# Designing a nanobody against a DUF2200 domain-containing protein

The target is a DUF2200 domain-containing protein from Lactobacillales.

Target sequence: MKEEVDEIICWLTGYSQTELEYQLQKQVTFEQFFAEAPVPNPSRSLITGVVCGVRVEDIEDNLMKEIRYLDKMIDELAKGKKMEKILRS

Starting nanobody, numbered sequentially along the chain: QVQLVESGGGLVQAGDSLRLSCAASGRTSLIFRLGWFRQAPGKERERVASIMGLGGSTDYADSVKGRFTISRDNAKRTLYLQMNTLKPEDTAVYYCAAADITYRYYWGQGTQVTVSS

The two are predicted to dock like this:
Amino acid sequence: MKEEVDEIICWLTGYSQTELEYQLQKQVTFEQFFAEAPVPNPSRSLITGVVCGVRVEDIEDNLMKEIRYLDKMIDELAKGKKMEKILRS
Amino acid sequence: QVQLVESGGGLVQAGDSLRLSCAASGRTSLIFRLGWFRQAPGKERERVASIMGLGGSTDYADSVKGRFTISRDNAKRTLYLQMNTLKPEDTAVYYCAAADITYRYYWGQGTQVTVSS
Repeated sequence: MKEEVDEIICWLTGYSQTELEYQLQKQVTFEQFFAEAPVPNPSRSLITGVVCGVRVEDIEDNLMKEIRYLDKMIDELAKGKKMEKILRS
Repeated sequence: QVQLVESGGGLVQAGDSLRLSCAASGRTSLIFRLGWFRQAPGKERERVASIMGLGGSTDYADSVKGRFTISRDNAKRTLYLQMNTLKPEDTAVYYCAAADITYRYYWGQGTQVTVSS
């Protein structure tokens, strides 16, 4: 669901919906996208587990870690996990 | 908006190889995942291979492991599928797919691959 995916991204990055749409329109790089995030959610460090054959908590590269956080959350959404469980607190 | 155009399909004999290409254009800066899917007549579309946009991690359907190789050329904005040791069971329309960071999916028109025995 697009609405739920946008909610996950906004939770992860601190973007508002309007700011998210603006970033998409600007065609920024992945590096710029995460660098310009207003309030990266500190609870994203609670995201653990395997996605695409890689354990998220073991990733050293900062950009790749942010990308895999998103990947893991989307995988959980696709598997039917409830939003309140996906959005760590 | 992302546009995807496949090429390289055709009619070949069992055991032959083909290389499919997918040219991406438009707003491609936040493309997150790329992949190849196929649909044989009367069957559901199935995933063949995928590659993560930045990380390069690949994944393959069991039926094609060891025979097919997915790759990308970021400079040319092109996704490839090298298909070796083709079998009649590989006959299908092959689709290129991309997902952006919001997991909005974009599909090509498809290219027909036909493998005769």

All structures and binding outcomes here are computed predictions, not measurements.

## Round 1: R27→S

The CDR1 substitution R27→S leaves predicted binding about the same. Arginine lies against target Q27 and hydrogen-bonds to the backbone of target Q25. The serine variant cannot be placed reliably, so its contacts offer no explanation. The starting design remains the baseline.

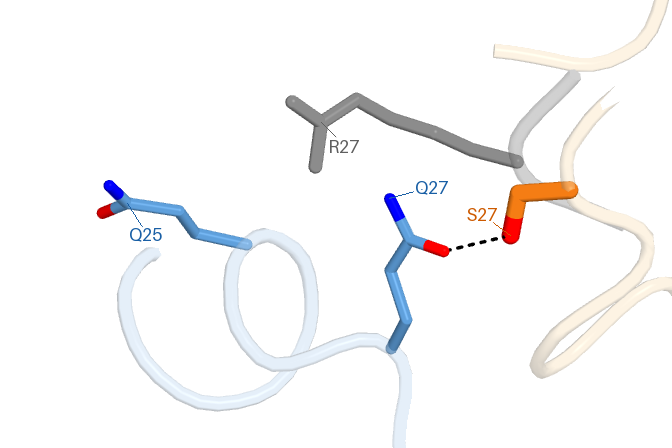
R27→S beside target Q25 and Q27, with the old side chain gray, the new one orange and target residues blue. The close-ups each come from a single predicted structure, whose polar contacts are dashed; the text goes by what most predictions agree on, which may be fewer bonds.

## Round 2: R27→S, M52→E, G55→Y, D100→N

With R27→S in CDR1, M52→E and G55→Y in CDR2, and D100→N in CDR3, the nanobody is predicted to bind much more tightly. Methionine merely rests against target R68, whereas glutamate forms a salt bridge with it, albeit near the like-charged target D71. Glycine only grazes target M64, but tyrosine covers target M64 and I67 and hydrogen-bonds to the M64 backbone.

Binder S27 still touches target Q27, and binder position 100 has no stable contact before or after. Binder L54 leaves target I67, and binder S57 loses its hydrogen bond to target R68. The CDR2 pair is a plausible source of the gain, but this round isolates no substitution. All four enter the baseline.

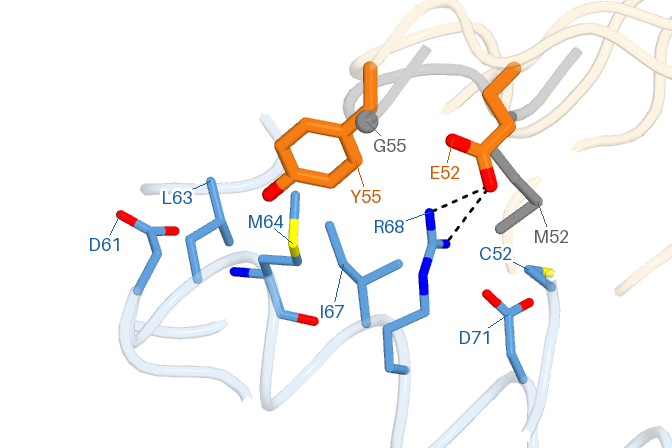
G55→Y and M52→E, shown with target M64, I67, R68 and D71.

## Round 3: Y55→P

Y55→P in CDR2 is predicted to weaken binding. Proline only brushes target M64 and R68, giving up tyrosine's hydrogen bond and its contact with target I67. Its small ring probably covers too little of this helix, and minor rearrangements elsewhere do not compensate. Tyrosine stays.

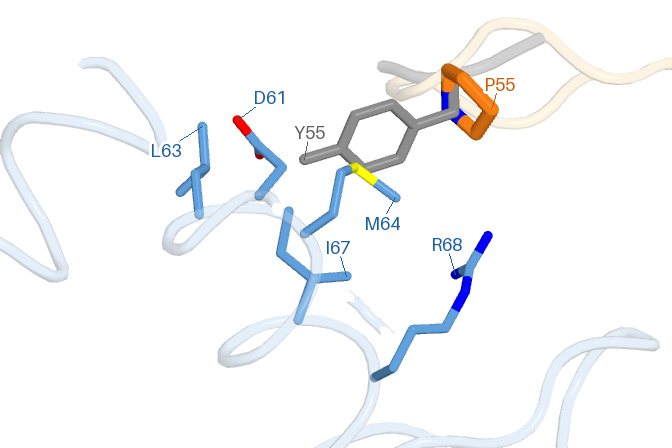
Y55→P near target M64, I67 and R68.

## Round 4: E52→M, Y55→G, Y103→D, R104→E

Combining the CDR2 reversions E52→M and Y55→G with Y103→D and R104→E in CDR3 gives much weaker predicted binding. The salt bridge to target R68 and the hydrogen bond to target M64 disappear. Methionine now meets target I74 and glycine skims target C52, R68 and D71, suggesting a shifted pose.

Binder Y103 contacts target V5 and I74 and hydrogen-bonds to target D71, while its aspartate replacement reaches only target K2. Binder E104 removes a positive charge near that lysine but finds no lasting partner. The loss cannot be assigned to one substitution, and none is kept.

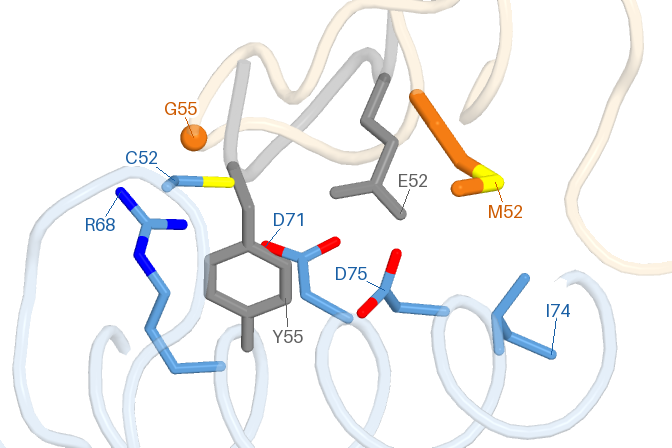
Y55→G and E52→M near target C52, R68, D71 and I74, with the old binder laid onto the new pose.

## Round 5: Y55→I

The Y55→I variant is predicted to bind more weakly. Isoleucine touches target M64 but neither reaches target I67 nor hydrogen-bonds. Neighboring binder L54 trades target L63 for I67. Hydrophobicity alone seems insufficient at this CDR2 position, so the baseline stands.

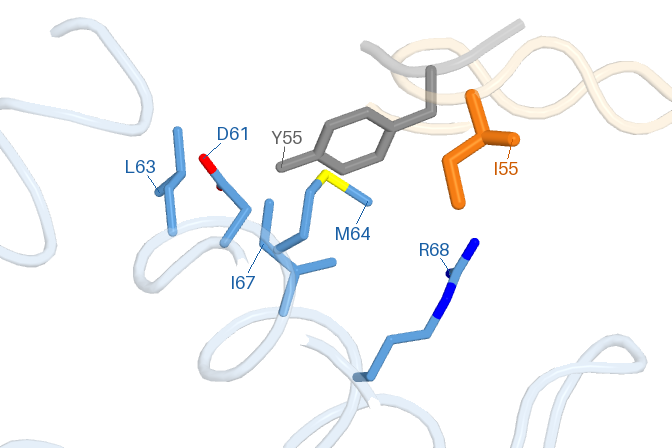
Y55→I beside target L63, M64 and I67.

## Round 6: F32→K

F32→K in CDR1 is predicted to tighten binding. Phenylalanine sits against target F30, I67 and D71, placing a nonpolar ring beside a carboxylate. Lysine keeps the F30 contact and forms a salt bridge with D71, although it loses I67 and approaches the positive target R68. A flexible chain may suit this mixed surface better than a rigid ring. K32 joins the baseline.

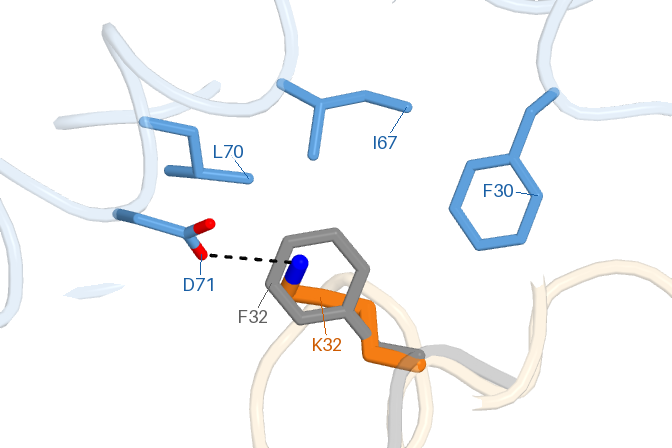
F32→K among target F30, I67, L70 and D71.

## Round 7: K32→L

Predicted binding is essentially unchanged by K32→L. Leucine keeps the contact with target F30 while shedding both the salt bridge to target D71 and the nearby like charge of target R68. The salt bridge is therefore dispensable, and the previous gain may owe as much to removing the ring as to adding charge. The baseline retains lysine.

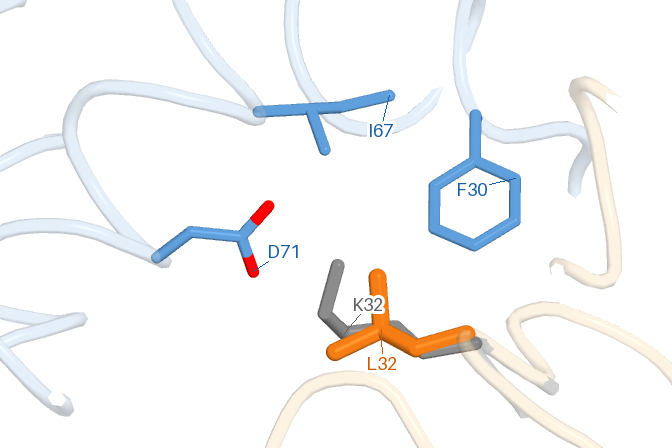
K32→L with target F30, I67 and D71.

## Round 8: Y103→L

With Y103→L in CDR3, the nanobody is predicted to bind more tightly. In the current baseline, tyrosine contacts target V5, L70 and I74 and hydrogen-bonds to target D71. Leucine keeps only V5 and I74, so added contacts do not explain the gain. A compact aliphatic group may fit these aliphatic partners better, and binder K32 also no longer sits close to target R68. L103 is carried forward.

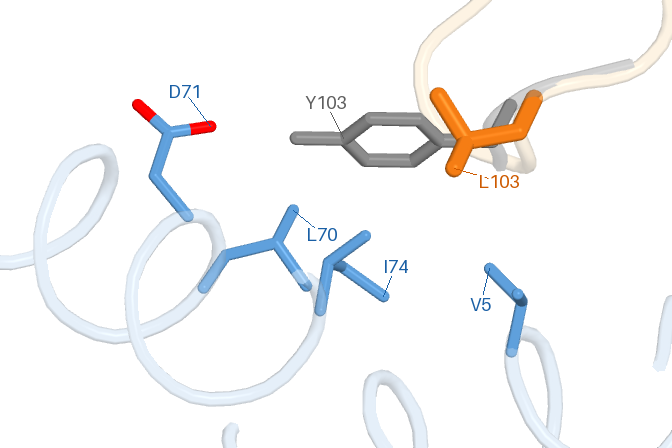
Y103→L beside target V5, L70, D71 and I74.

## Round 9: L30→F, Y55→H, T102→I, R104→V

Together, L30→F in CDR1, Y55→H in CDR2, and T102→I and R104→V in CDR3 make predicted binding far weaker. In the baseline, binder L30 nestles among target L24, V28, F30 and F33, and binder Y55 covers target M64, I67 and R68. Binder T102 meets target I9, L20 and L24, while binder R104 forms a salt bridge with target D6.

The variant has no dependable modelled position. A ring at binder position 30 might crowd its hydrophobic neighbors, but no single cause can be identified. The baseline is retained.

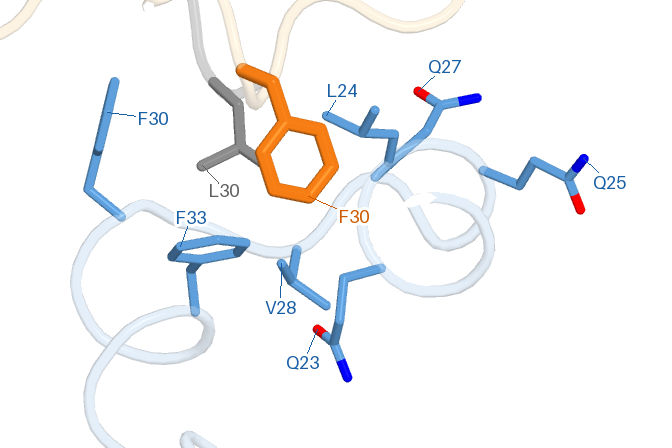
L30→F near target L24, V28, F30 and F33, with the variant laid onto the earlier design's pose.

## Round 10: R104→K

R104→K in CDR3 makes no appreciable difference to predicted binding. Lysine preserves the charge but not the salt bridge to target D6, and binder T102 loses touch with target L20. Neither interaction appears essential. Arginine stays.

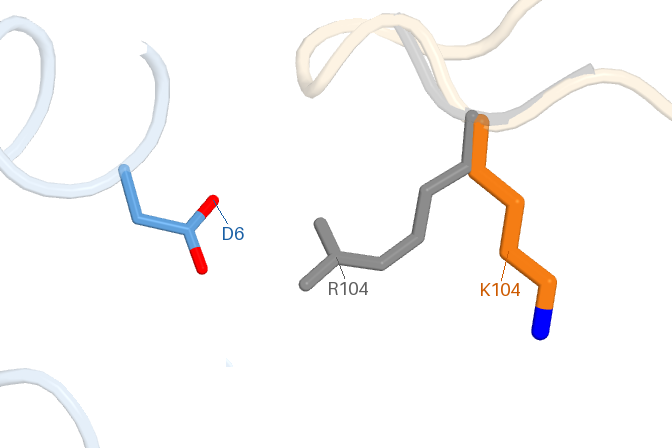
R104→K near target D6.

## Round 11: L54→I, Y55→D, T102→K, L103→T

A variant carrying L54→I and Y55→D in CDR2 and T102→K and L103→T in CDR3 is predicted to bind much more weakly. Binder I54 keeps target F30 but exchanges target L63 for M64 and I67. Binder D55 retains only target M64, without the hydrogen bond.

Binder K102 takes over the salt bridge to target D6 from binder R104, keeping target L24 but abandoning I9 and L20. Binder T103 loses target V5 and scarcely reaches I74. Putting polar groups against hydrophobic surfaces probably contributes, though the individual effects are inseparable. None is adopted.

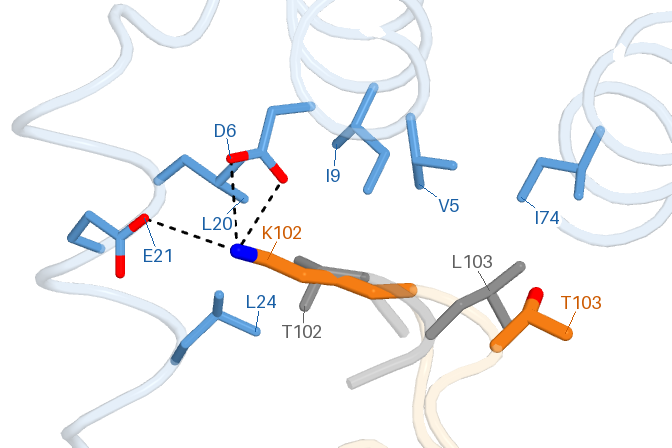
T102→K and L103→T with target V5, D6, I9, L20, L24 and I74.

## Round 12: Y55→L

Predicted binding weakens sharply with Y55→L. Leucine still touches target M64, but the backbone hydrogen bond and the contacts with target I67 and R68 vanish. With the rest of the interface essentially intact, the loss points to tyrosine's broad ring and hydrogen bonding. The baseline is unchanged.

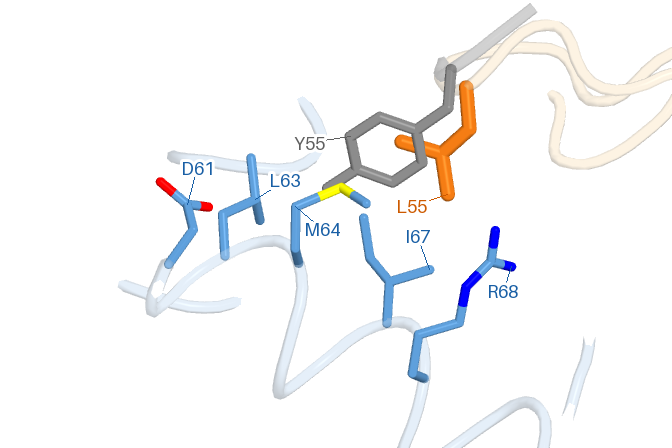
Y55→L beside target M64, I67 and R68.

## Round 13: S27→Q, K32→H, L54→I, N100→R

S27→Q and K32→H in CDR1, L54→I in CDR2 and N100→R in CDR3 together yield weaker predicted binding. Glutamine, like serine, makes only glancing contact. Histidine replaces the salt bridge to target D71 with a hydrogen bond and loses target F30, while isoleucine swaps target L63 for I67.

Arginine leans on target L24, which asparagine hardly reaches, and hydrogen-bonds to its backbone. Meanwhile, binder T102 loses target I9 and L20, and binder S29 loses its hydrogen bond to target V28. These scattered losses may outweigh the new bond. The set is discarded.

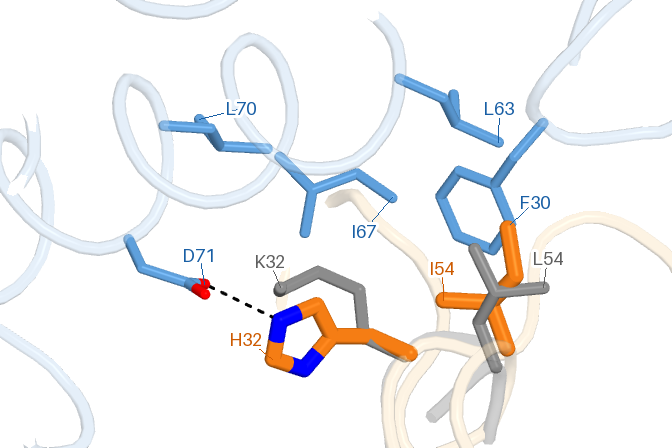
L54→I and K32→H with target F30, L63, I67 and D71.

## Round 14: Y55→G

The reversion Y55→G is predicted to bind far more weakly. Glycine holds none of tyrosine's contacts with target M64, I67 and R68, although binder L54 now reaches M64. This isolates a substitution from round 2 and supports tyrosine as a major contributor to that gain. Y55 remains.

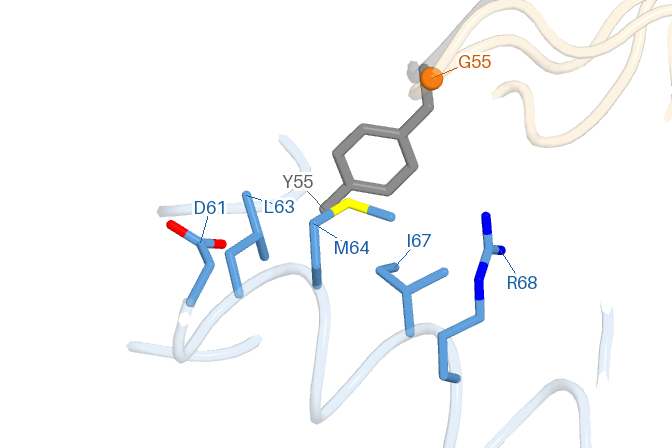
Y55→G near target M64, I67 and R68.

## Round 15: R104→E

The charge reversal R104→E leaves predicted binding roughly level. Glutamate gives up the salt bridge to target D6 and rests against target K2. As with lysine, this suggests a tolerant position, and it makes R104→E an unlikely main cause of the loss in round 4. The baseline keeps arginine.

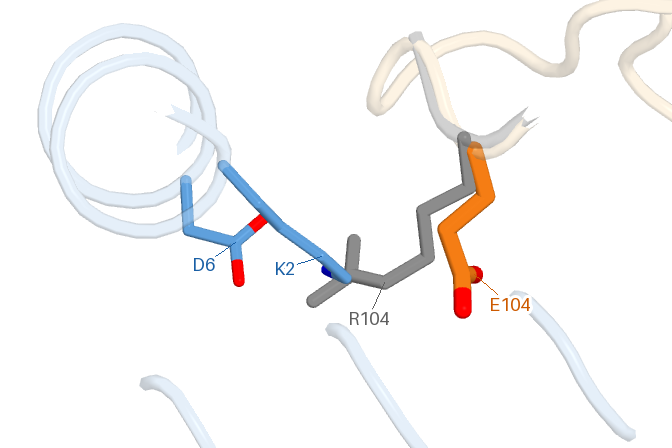
R104→E near target K2 and D6.

## Round 16: L54→T

L54→T in CDR2 leads to weaker predicted binding. Leucine spans target F30 and L63, whereas threonine touches only target I67, and binder R104 also loses its salt bridge. The shorter, more polar side chain probably fills this hydrophobic patch poorly. Leucine stays.

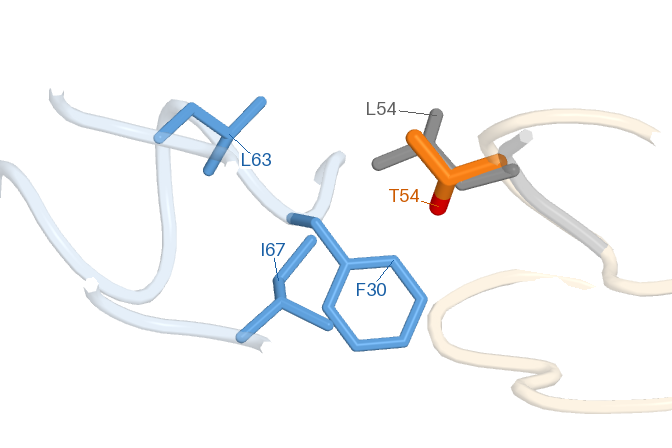
L54→T among target F30, L63 and I67.

## Round 17: Y55→R

With Y55→R, the nanobody is predicted to bind much more weakly. Arginine touches target M64 but loses the hydrogen bond and target I67, and brings positive charge close to target R68. Binder L54 also leaves target F30 and picks up M64. Repulsion may contribute, but neutral replacements also fare poorly, so the missing tyrosine interactions are the likelier common cause. The baseline holds.

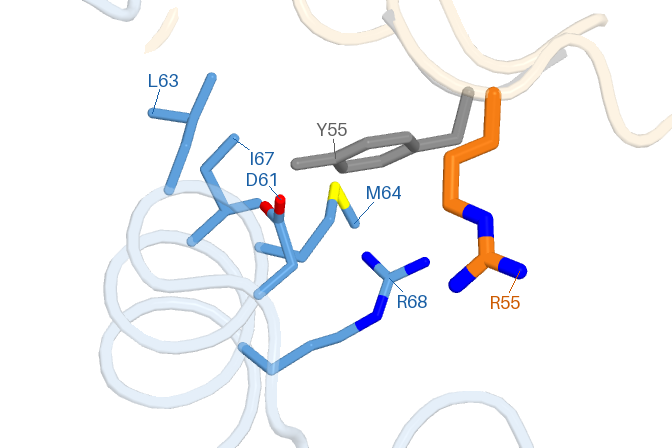
Y55→R beside target M64, I67 and R68.

## Round 18: K32→V

K32→V in CDR1 is predicted to weaken binding. Valine keeps target F30 and loses the salt bridge to target D71, but so does the tolerated leucine. Its short, β-branched shape is a more plausible cause, perhaps unsettling the loop, since binder L30 also loses target L24. Lysine is retained.

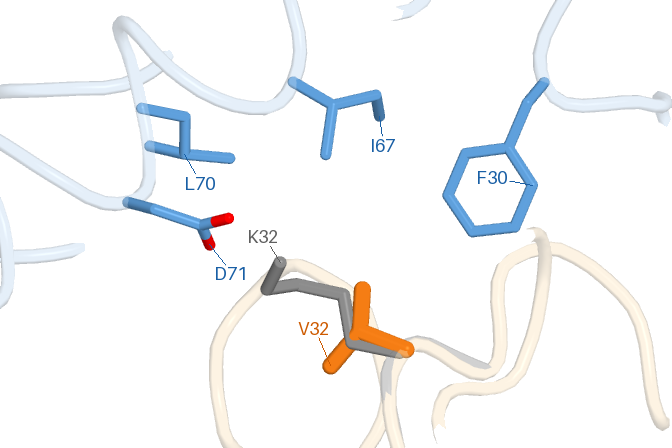
K32→V with target F30, I67, L70 and D71.

## What the predictions favor

The best design is the baseline from round 8, which carries R27→S, F32→K, M52→E, G55→Y, D100→N and Y103→L. It has a confidently modelled interface and is predicted to bind much more tightly than the starting nanobody.

Final sequence: QVQLVESGGGLVQAGDSLRLSCAASGSTSLIKRLGWFRQAPGKERERVASIEGLYGSTDYADSVKGRFTISRDNAKRTLYLQMNTLKPEDTAVYYCAAANITLRYYWGQGTQVTVSS

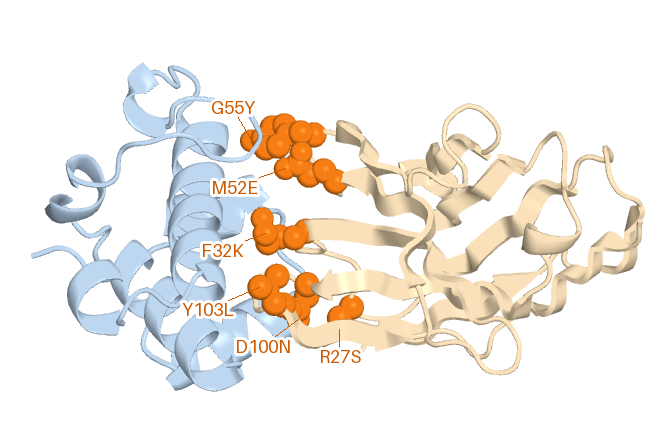
The whole final complex, with the target pale blue, the binder pale orange and side chains that differ from the start as orange spheres.

The predictions favor nonpolar coverage of the target's hydrophobic helices. Binder L30 and I101 share target F30 and F33, binder L54 spans target F30 and L63, and binder T102 meets target I9, L20 and L24. Of these, only position 54 is tested alone, and it prefers leucine to threonine. At binder position 103, facing target V5 and I74, leucine is favored over tyrosine.

The clearest preference is for tyrosine at binder position 55, covering target M64, I67 and R68 and hydrogen-bonding to the M64 backbone. Binder position 32, beside target F30 and D71, favors a fairly long, nonaromatic side chain such as lysine or leucine. Binder E52 complements target R68, though its contribution is never isolated, and binder position 104 accepts either charge.

The predictions argue against small, aliphatic or positive replacements for binder Y55, against phenylalanine or valine at binder position 32, and against trading hydrophobic contact for an extra polar bond.